# Side-chain swaps in a minibinder against a YbgC/YbaW family acyl-CoA thioester hydrolase

Target hydrolase: MSVYYHKFEVRWNDLDANRHLANSSYVQYCAQTRMAFMTKHKMGLRELNRWGIGPVILHEKYSFFKEIYMGQEVFVSLEIDGFAEDGSIYQFLHKFYLPDGTHCATAEAFGVWIDMMLRKSTTPPDDIVEVMNQFKTADTKIFTREDIKALPFRAENIDPKVFEEKKWTKINLRP

Starting binder: GFFFLFDFDSFFFDRFDNLDDFFDWLDDLAEDYGIDPDDVAGAYATRRDGYIYIYLFDEDGDSTEIVIPESAPAR

Structure prediction before any mutation:
């Protein structure tokens, strides 16, 4: 089986003010789906703790096609869209489906493993790579070092003096 | 978040000194809700609207949701 599914039932507390599934809920549903997948494949809390590693998402991209409403059942997929051969970098693909097959959204989640003690990226144990290989497809990309270097995700600090000129608006919290 | 236990940093630091205490708390929480702690293979937690939403996963990947007030004390 190359595609994993996790089922949700949309409740009112998952909605935004417009009564559609909130953007934050898409993020939460994907995270739950990843944890469910990992737990099912012996990469749950106890295994990760024993290995001393944790997954960290560095980049997410969401595409929304059809709104999701209260009371709908939603299936969130997980596919292995890519990984480095040693497993150090991974990309999951999630798709949101209604039971009738309607494709409502797509999410891409790009991540690394960190050594929890050192707080640095690390190579995961072979157990994780084995699961990645089990679930790869013909469409799965195997990232090279050049592919990783070409990724556009980098921080660009700004001169903090721009904030001293009071060219910003703020939230005023009421007691 | 940065941790595999999403959005847990301020909650974790305010309530637990280490992961062992956190796992002990999860075991107690599971028992309070009729879940055998030995059946808890994974967890995910998030804060929303003054509540903590905790999802306990069994080894098959199925979850049970527990919702507690954000102000609820750790044990």
């Amino acid at each position: 089986m190359s595609v994993y599914y996790h089922k949700f039932e949309v409740r009112w507390n998952d909605l935004d003010a417009n009564r559609h599934l909130a953007n934050s809920s898409y993020v939460q549903y994907c995270a739950q789906t990843r944890m469910a997948f990992m737990t099912k494949h012996k990469m749950g809390l106890r295994e990760l703790n024993r290995w001393g590693i944790g997954p960290v998402i560095l980049h997410e991209k969401y595409s929304f096609f059809k709104e999701i409403y209260m009371g709908q059942e939603v299936f969130v997929s997980l596919e292995i869209d890519g990984f480095a051969e040693d497993g150090s970098i991974y990309q999951f693909l999630h798709k949101f489906y209604l039971p009738d097959g309607t494709h409502c959204a797509t999410a891409e989640a790009f991540g690394v493993w960190i050594d929890m003690m050192l707080r640095k990226s690390t190579t995961p144990p072979d157990d994780i790579v084995e699961v990645m290989n089990q679930f790869k497809t013909a469409d799965t990309k195997i990232f090279t070092r050049e592919d990783i270097k070409a990724l556009p995700f980098r921080a660009e600090n700004i001169d903090p003096k721009v904030f001293e000129e009071k060219k910003w608006t703020k939230i005023n919290l009421r007691p | 978040g940065f941790f595999f236990l999403f959005d847990f940093d301020s909650f974790f630091f305010d309530r637990f000194d280490n992961l062992d205490d956190f796992f002990d708390w999860l075991d107690d929480l599971a028992e309070d809700y009729g879940i055998d702690p030995d059946d808890v293979a994974g967890a995910y937690a998030t804060r929303r609207d003054g509540y903590i939403y905790i999802y306990l996963f069994d080894e098959d990947g199925d979850s049970t949701e527990i919702v507690i007030p954000e102000s609820a004390p750790a044990r």

All structures and effects on binding reported here were computed, and none was measured in an experiment.

## Trial 1: G42Y, E59I

With G42Y and E59I, predicted affinity fell sharply. Binder Gly42, in strand 1, had grazed target Thr39 and Leu45, while the binder's loop residue Glu59 lay near target Thr39, Lys40 and Lys42. The variant could not be placed reliably. A tyrosine ring may not fit where glycine sat, though removing an acid near two lysines could also have hurt.

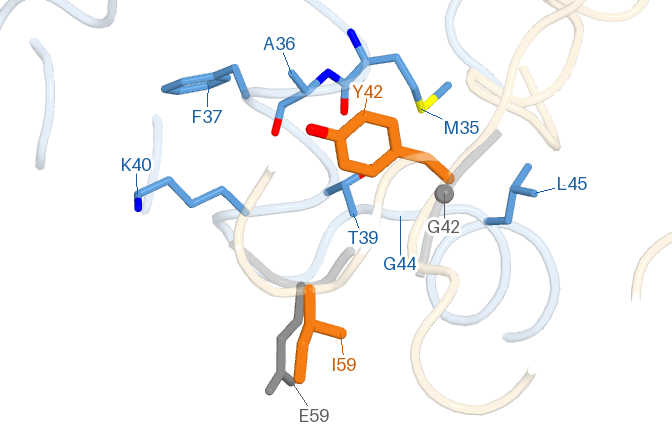
G42Y and E59I on the earlier pose, with old side chains gray, new ones orange and target residues, including Thr39, Lys40 and Leu45, blue. The close-ups each come from a single predicted structure, whose polar contacts are dashed; the text counts only contacts that most of the models share.

## Trial 2: F13D, L19M, D21E

The swaps F13D, L19M and D21E were predicted to be beneficial, and this variant became the parent for further swaps. In binder helix 1, Met19 packed against target Asn49, which Leu19 had only brushed, and binder Leu5 gained contact with target Leu48. Binder positions 13 and 21 had no stable contact before or after. Methionine's longer, flexible side chain is a plausible cause, but it was not tested alone.

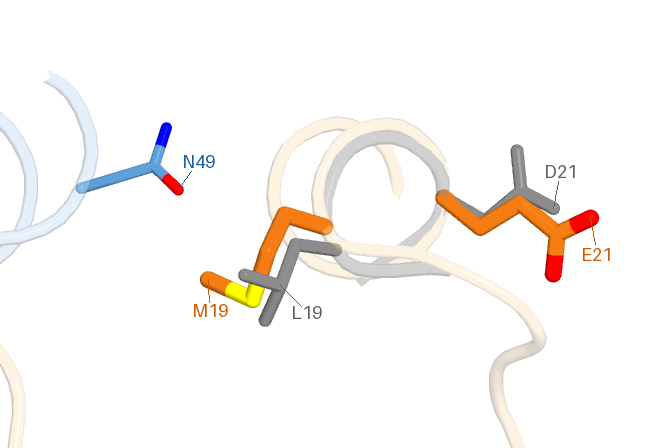
L19M and D21E, shown with target Asn49.

## Trial 3: F23L, R48K

Predicted affinity rose with F23L and R48K, and both were carried forward. Binder Leu23 kept the helix against target Leu45 and Asn49 but gave up phenylalanine's contact with target Arg46. Binder Lys48 preserved arginine's salt bridge to target Asp14 and hydrogen bond to the target Asn13 backbone, and added packing on that asparagine.

Elsewhere, binder Phe6 met target Pro55, while binder Leu5 left target Met35 and Leu48, and binder Tyr44 lost a hydrogen bond to target Gln28. The smaller side chains may have seated more easily, though these mixed changes offer no clear explanation.

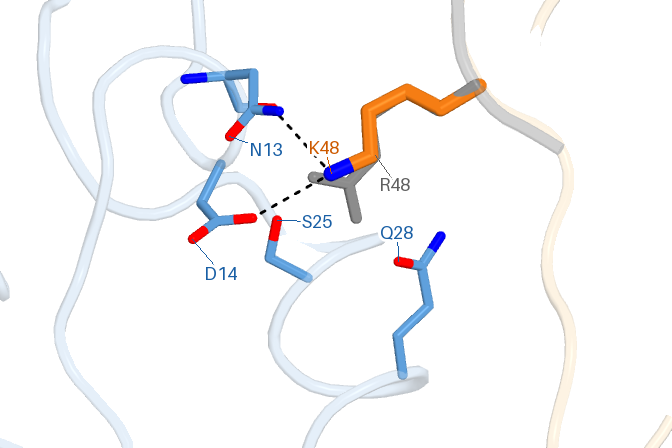
R48K among target Asn13, Asp14, Ser25 and Gln28.

## Trial 4: F6V, D20S, F22L

The variant carrying F6V, D20S and F22L was inferior to the parent by the score. In the binder's N-terminal loop, Val6 touched target Val27, whereas Phe6 had rested on target Pro55. Binder Ser20 remained marginal at target Asn49, and binder Leu22 lost a faint contact with target Leu45. Aromatic rings stack well on proline, so losing that pairing may have contributed.

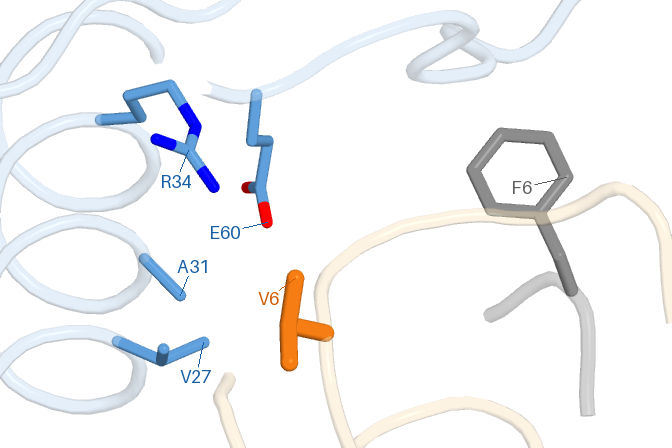
F6V on the variant's pose, with target Val27, Ala31, Arg34 and Glu60.

## Trial 5: G42M, F57L

Together, G42M and F57L were predicted to be strongly deleterious. Binder Phe57, in strand 2, had covered Gln32, Met35, Ala36 and Thr39 on a target helix, and binder Gly42 lay lightly against the same helix. No dependable complex emerged. Leucine may have covered too little of that surface, or methionine may have crowded it.

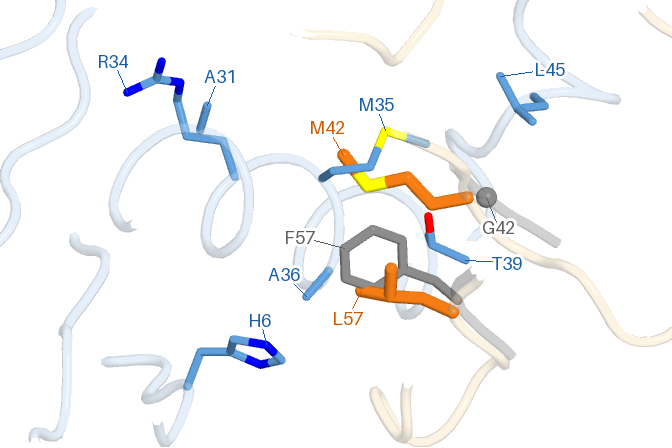
G42M and F57L on the parent's pose, near target Met35, Ala36, Thr39 and Leu45.

## Trial 6: F6Y, Y55S

Predicted affinity fell steeply after F6Y and Y55S. Binder Tyr6 packed on target Met116 instead of Pro55. In binder strand 2, Ser55 scarcely reached target Gln32, on which Tyr55 had packed. Serine was probably too short to replace the ring, although the altered loop contact may share the blame.

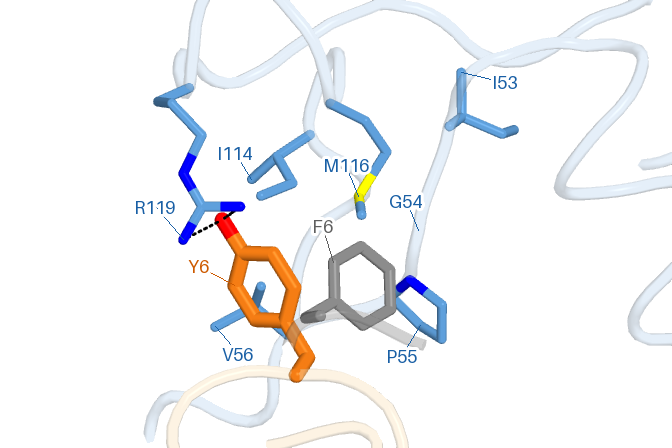
F6Y beside target Pro55, Val56, Ile114 and Met116.

## Trial 7: F3L, D20L

F3L with D20L was predicted to be harmful. Binder Phe3 had skimmed target Pro55, and binder Asp20 had skimmed target Asn49, but neither leucine held a contact. Such faint losses explain little, though leaving a hydrophobic side chain unpaired in place of an acid may carry a cost.

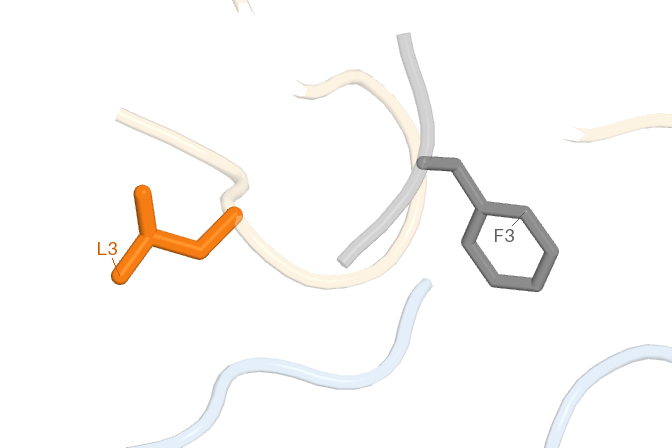
F3L on the variant's pose, with no target residue near enough to draw.

## Trial 8: A41M, G61S

The A41M and G61S variant was far inferior by the score. Binder Ala41 had made a backbone-to-backbone hydrogen bond with target Leu45, and binder Gly61, in strand 3, had sat close to target Tyr4, His6, Ala36 and Lys40. The variant's placement was too uncertain to read contacts from. Both swaps added bulk, and serine may also have disfavored a backbone shape that glycine allowed.

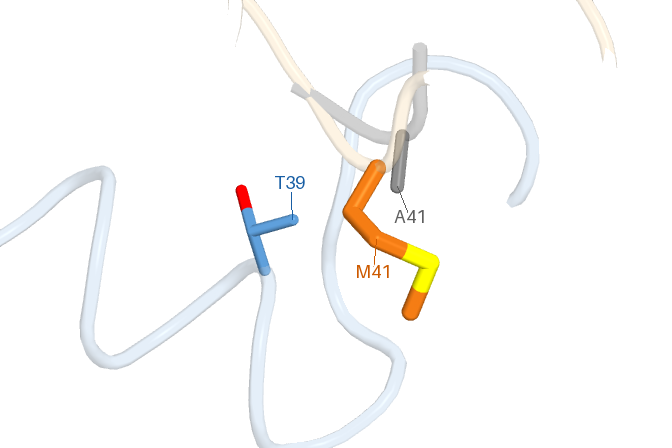
A41M on the parent's pose, beside target Thr39.

## Trial 9: F6Y, Y55R, F57Y

Combining F6Y, Y55R and F57Y was predicted to be very harmful. Binder Tyr6 kept only a glancing contact with target Pro55. Binder Arg55 packed on and hydrogen-bonded to target Gln32, but brought its positive charge close to target Arg11. Binder Tyr57 bonded to the target Gln32 backbone and still covered Met35, Ala36 and Thr39 on that helix, while the backbone of binder Val40 gained a bond to target Arg46. Repulsion and weaker packing may have outweighed the new hydrogen bonds.

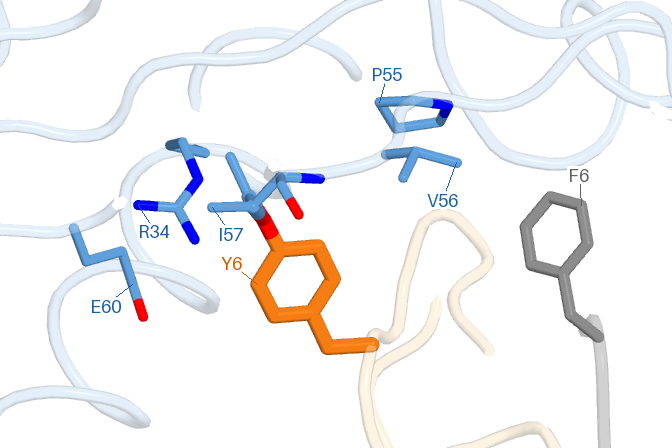
F6Y on the variant's pose, with target Arg34, Pro55, Val56 and Ile57.

## Trial 10: L23F, A30L

L23F and A30L brought a large fall in predicted affinity. The restored binder Phe23 packed on target Leu45 and Arg46 but lacked leucine's contact with target Asn49. Binder position 30 stayed out of the interface, and binder Tyr44 regained its hydrogen bond to target Gln28. The result fits a preference for leucine at position 23, as trial 3 suggested, but Leu30 could also have disturbed the binder's own packing.

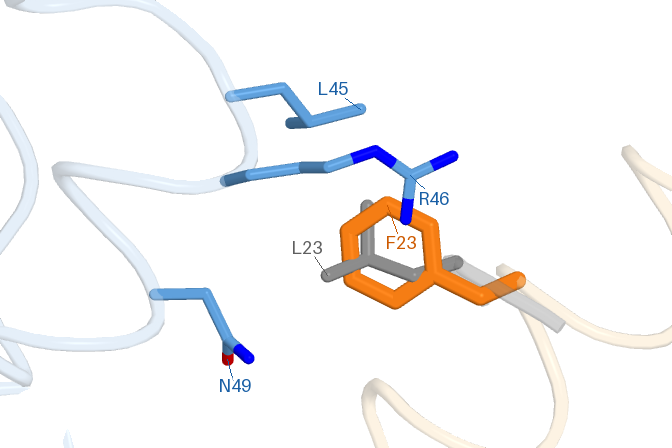
L23F with target Leu45, Arg46 and Asn49.

## Trial 11: V40G, Y55L

The pair V40G and Y55L was predicted to be highly deleterious. In the parent, binder Val40 brushed target Arg46 and binder Tyr55 lay on target Gln32. No trustworthy arrangement was found for the variant. Glycine may have loosened the loop leading into strand 1, and leucine lacks tyrosine's flat face for packing on glutamine.

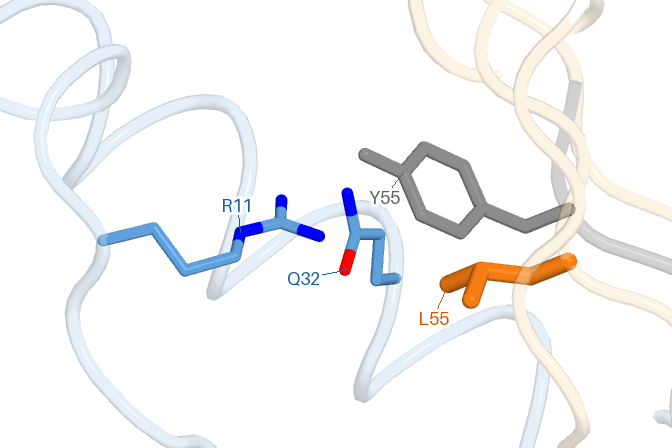
Y55L with target Arg11 and Gln32.

## Trial 12: L5F, A43P

With L5F and A43P, the design was markedly inferior by the score. Binder Leu5 and Ala43 had both packed against target Leu45, and the variant had no convincing binding mode. Proline lacks a backbone amide hydrogen and often distorts strands, so damage to strand 1 is plausible, though the larger Phe5 cannot be excluded.

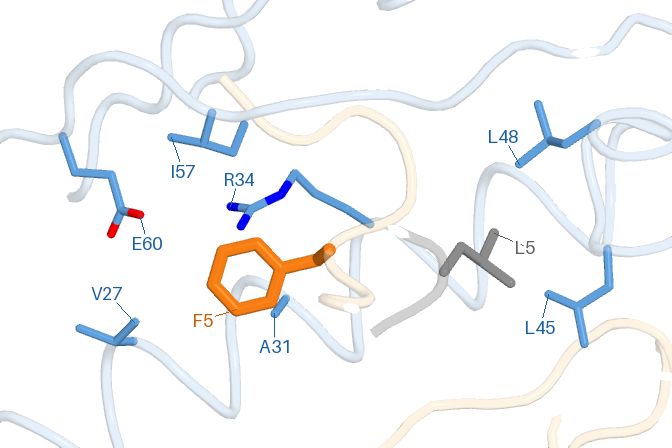
L5F on the parent's pose, near target Arg34, Leu45, Leu48 and Ile57.

## Trial 13: G42L, K48T

Predicted affinity fell greatly with G42L and K48T. Binder Gly42 had bordered target Met35, Thr39 and Leu45, and binder Lys48 had engaged target Asn13 and Asp14. As in the earlier trials that enlarged position 42, the complex could not be modelled with confidence. That pattern suggests crowding, although threonine also removed the charge needed for the salt bridge.

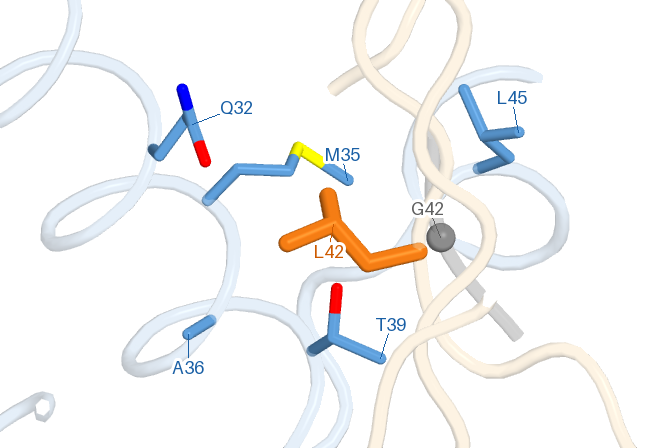
G42L on the parent's pose, among target Met35, Ala36, Thr39 and Leu45.

## Trial 14: F6I, E59W

F6I plus E59W was predicted to be deleterious, so the trial 3 design remained the parent. Binder Ile6 lost the packing on target Pro55 and found no steady replacement. Binder Trp59 only grazed target Thr39, Lys40 and Glu47. The variant apparently gave up a packed ring and added one that buried little surface.

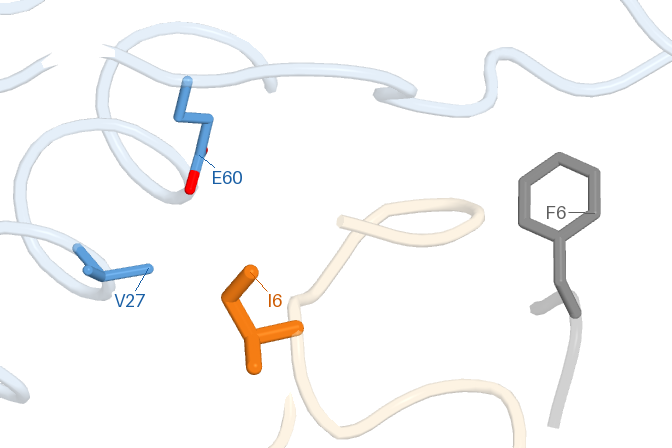
F6I on the variant's pose, with target Val27 and Glu60.

## Trial 15: D9L, A41K

D9L and A41K were predicted to be helpful, and the variant became the parent. Binder Leu9 packed on target Leu45, a hydrophobic partner that Asp9 had not engaged. Binder Lys41 kept the backbone bond to target Leu45 and added packing on target Thr39, presumably through its aliphatic stem.

The N-terminal loop also changed partners. The backbone of binder Phe2 bonded to target Arg119, and binder Asp7 gained packing and a salt bridge with target Arg34. Binder Phe6 left target Pro55 for Gly54, Val56, Ile114 and Met116. Farther away, binder Lys48 lost its hydrogen bond to target Asn13. Leu9 may have anchored the loop, but the two swaps were not separated.

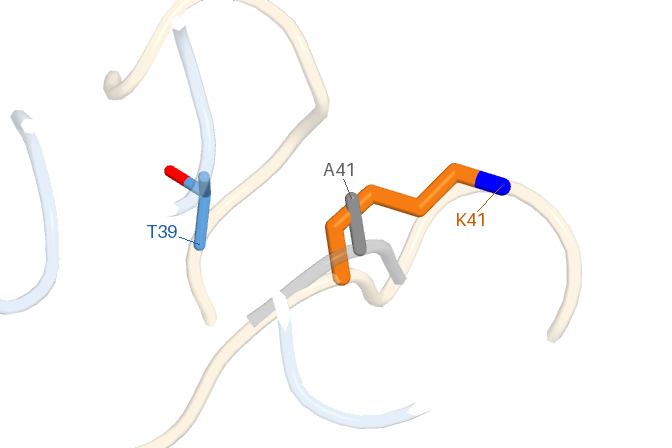
A41K next to target Thr39.

## Trial 16: G1Q, F6A, D60W

Against the new parent, G1Q, F6A and D60W lowered predicted affinity. Binder Ala6 merely brushed target Pro55 and Val56, giving up phenylalanine's broad packing. Binder Gln1 lost a faint contact with target Arg119, and binder Trp60 stayed marginal at target Lys40. Binder Phe2 also released target Met116 and Arg119, and binder Asp7 stopped packing on target Arg34, suggesting that the Phe6 ring had helped hold its neighbors in place.

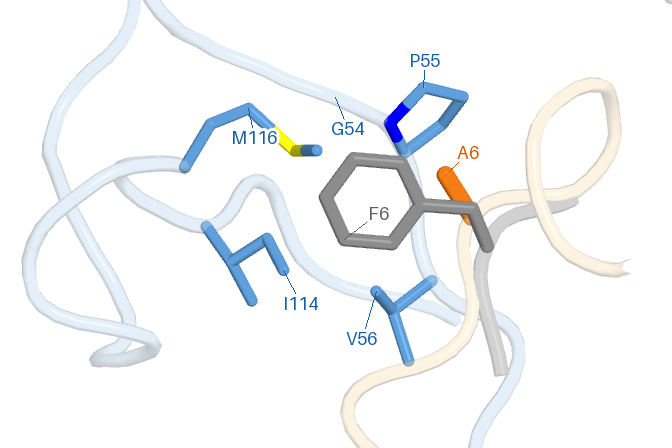
F6A with target Gly54, Pro55, Val56, Ile114 and Met116.

## Trial 17: L5P, F6I, T46S

The L5P, F6I and T46S variant was inferior by the score and was not kept. Binder Leu5 had skirted the target's Pro55–Ile57 strand and binder Phe6 had packed against it, but neither replacement held a contact. Binder Ser46 kept the hydrogen bond to target Gln28 without threonine's packing, consistent with the missing methyl group.

The pose shifted, and binder Phe2 lost its bond to target Arg119, while binder Asp7 parted from target Arg34. New contacts from binder Phe3, Asp13 and Lys48 to target Pro55, Arg119 and Asn13, respectively, apparently did not compensate.

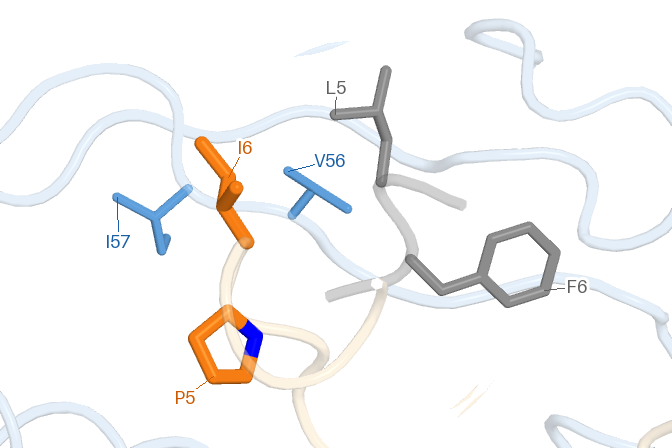
L5P and F6I on the variant's pose, with target Val56 and Ile57.

## The resulting design and the target's preferences

The best design came from trial 15 and carried D9L, F13D, L19M, D21E, F23L, A41K and R48K. It was far superior to the start by the score, and its interface was predicted with confidence.

Final binder: GFFFLFDFLSFFDDRFDNMDEFLDWLDDLAEDYGIDPDDVKGAYATRKDGYIYIYLFDEDGDSTEIVIPESAPAR

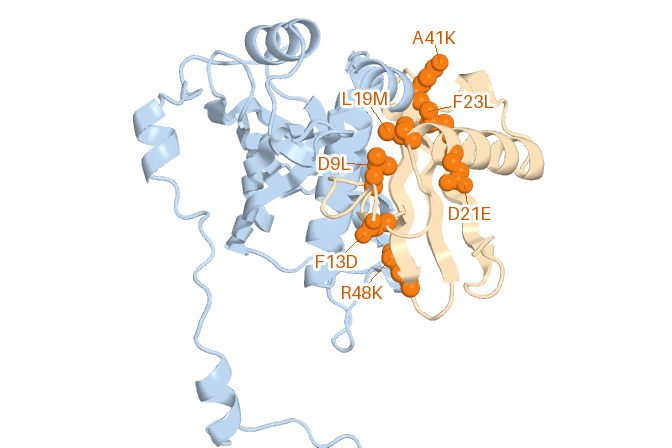
The whole final complex, with the target pale blue, the binder pale orange and side chains that differ from the start as orange spheres.

The predictions favored aromatic faces along the target helix spanning Gln28 to Thr39, supplied by binder Tyr44, Tyr55 and Phe57. Around target Leu45 they favored hydrophobic binder Leu9, Phe22 and Leu23 and a backbone bond from binder Lys41, with binder Met19 reaching target Asn49 and Met116. In the binder's loop, Phe6 covered target Val56, Ile114 and Met116, and Phe8 covered target Met35, Met38 and Pro55. Complementary charges completed the modelled interface: binder Asp7, Asp27 and Glu65 paired with target Arg34, Arg46 and Arg11, respectively, and binder Lys48 with target Asp14.

The predictions disfavored binders with bulk at position 42, proline at 43, replacements for Phe6 or Phe57, or a small, aliphatic or positive side chain at 55. Because every swap was tested alongside others, each single-position preference remains an inference.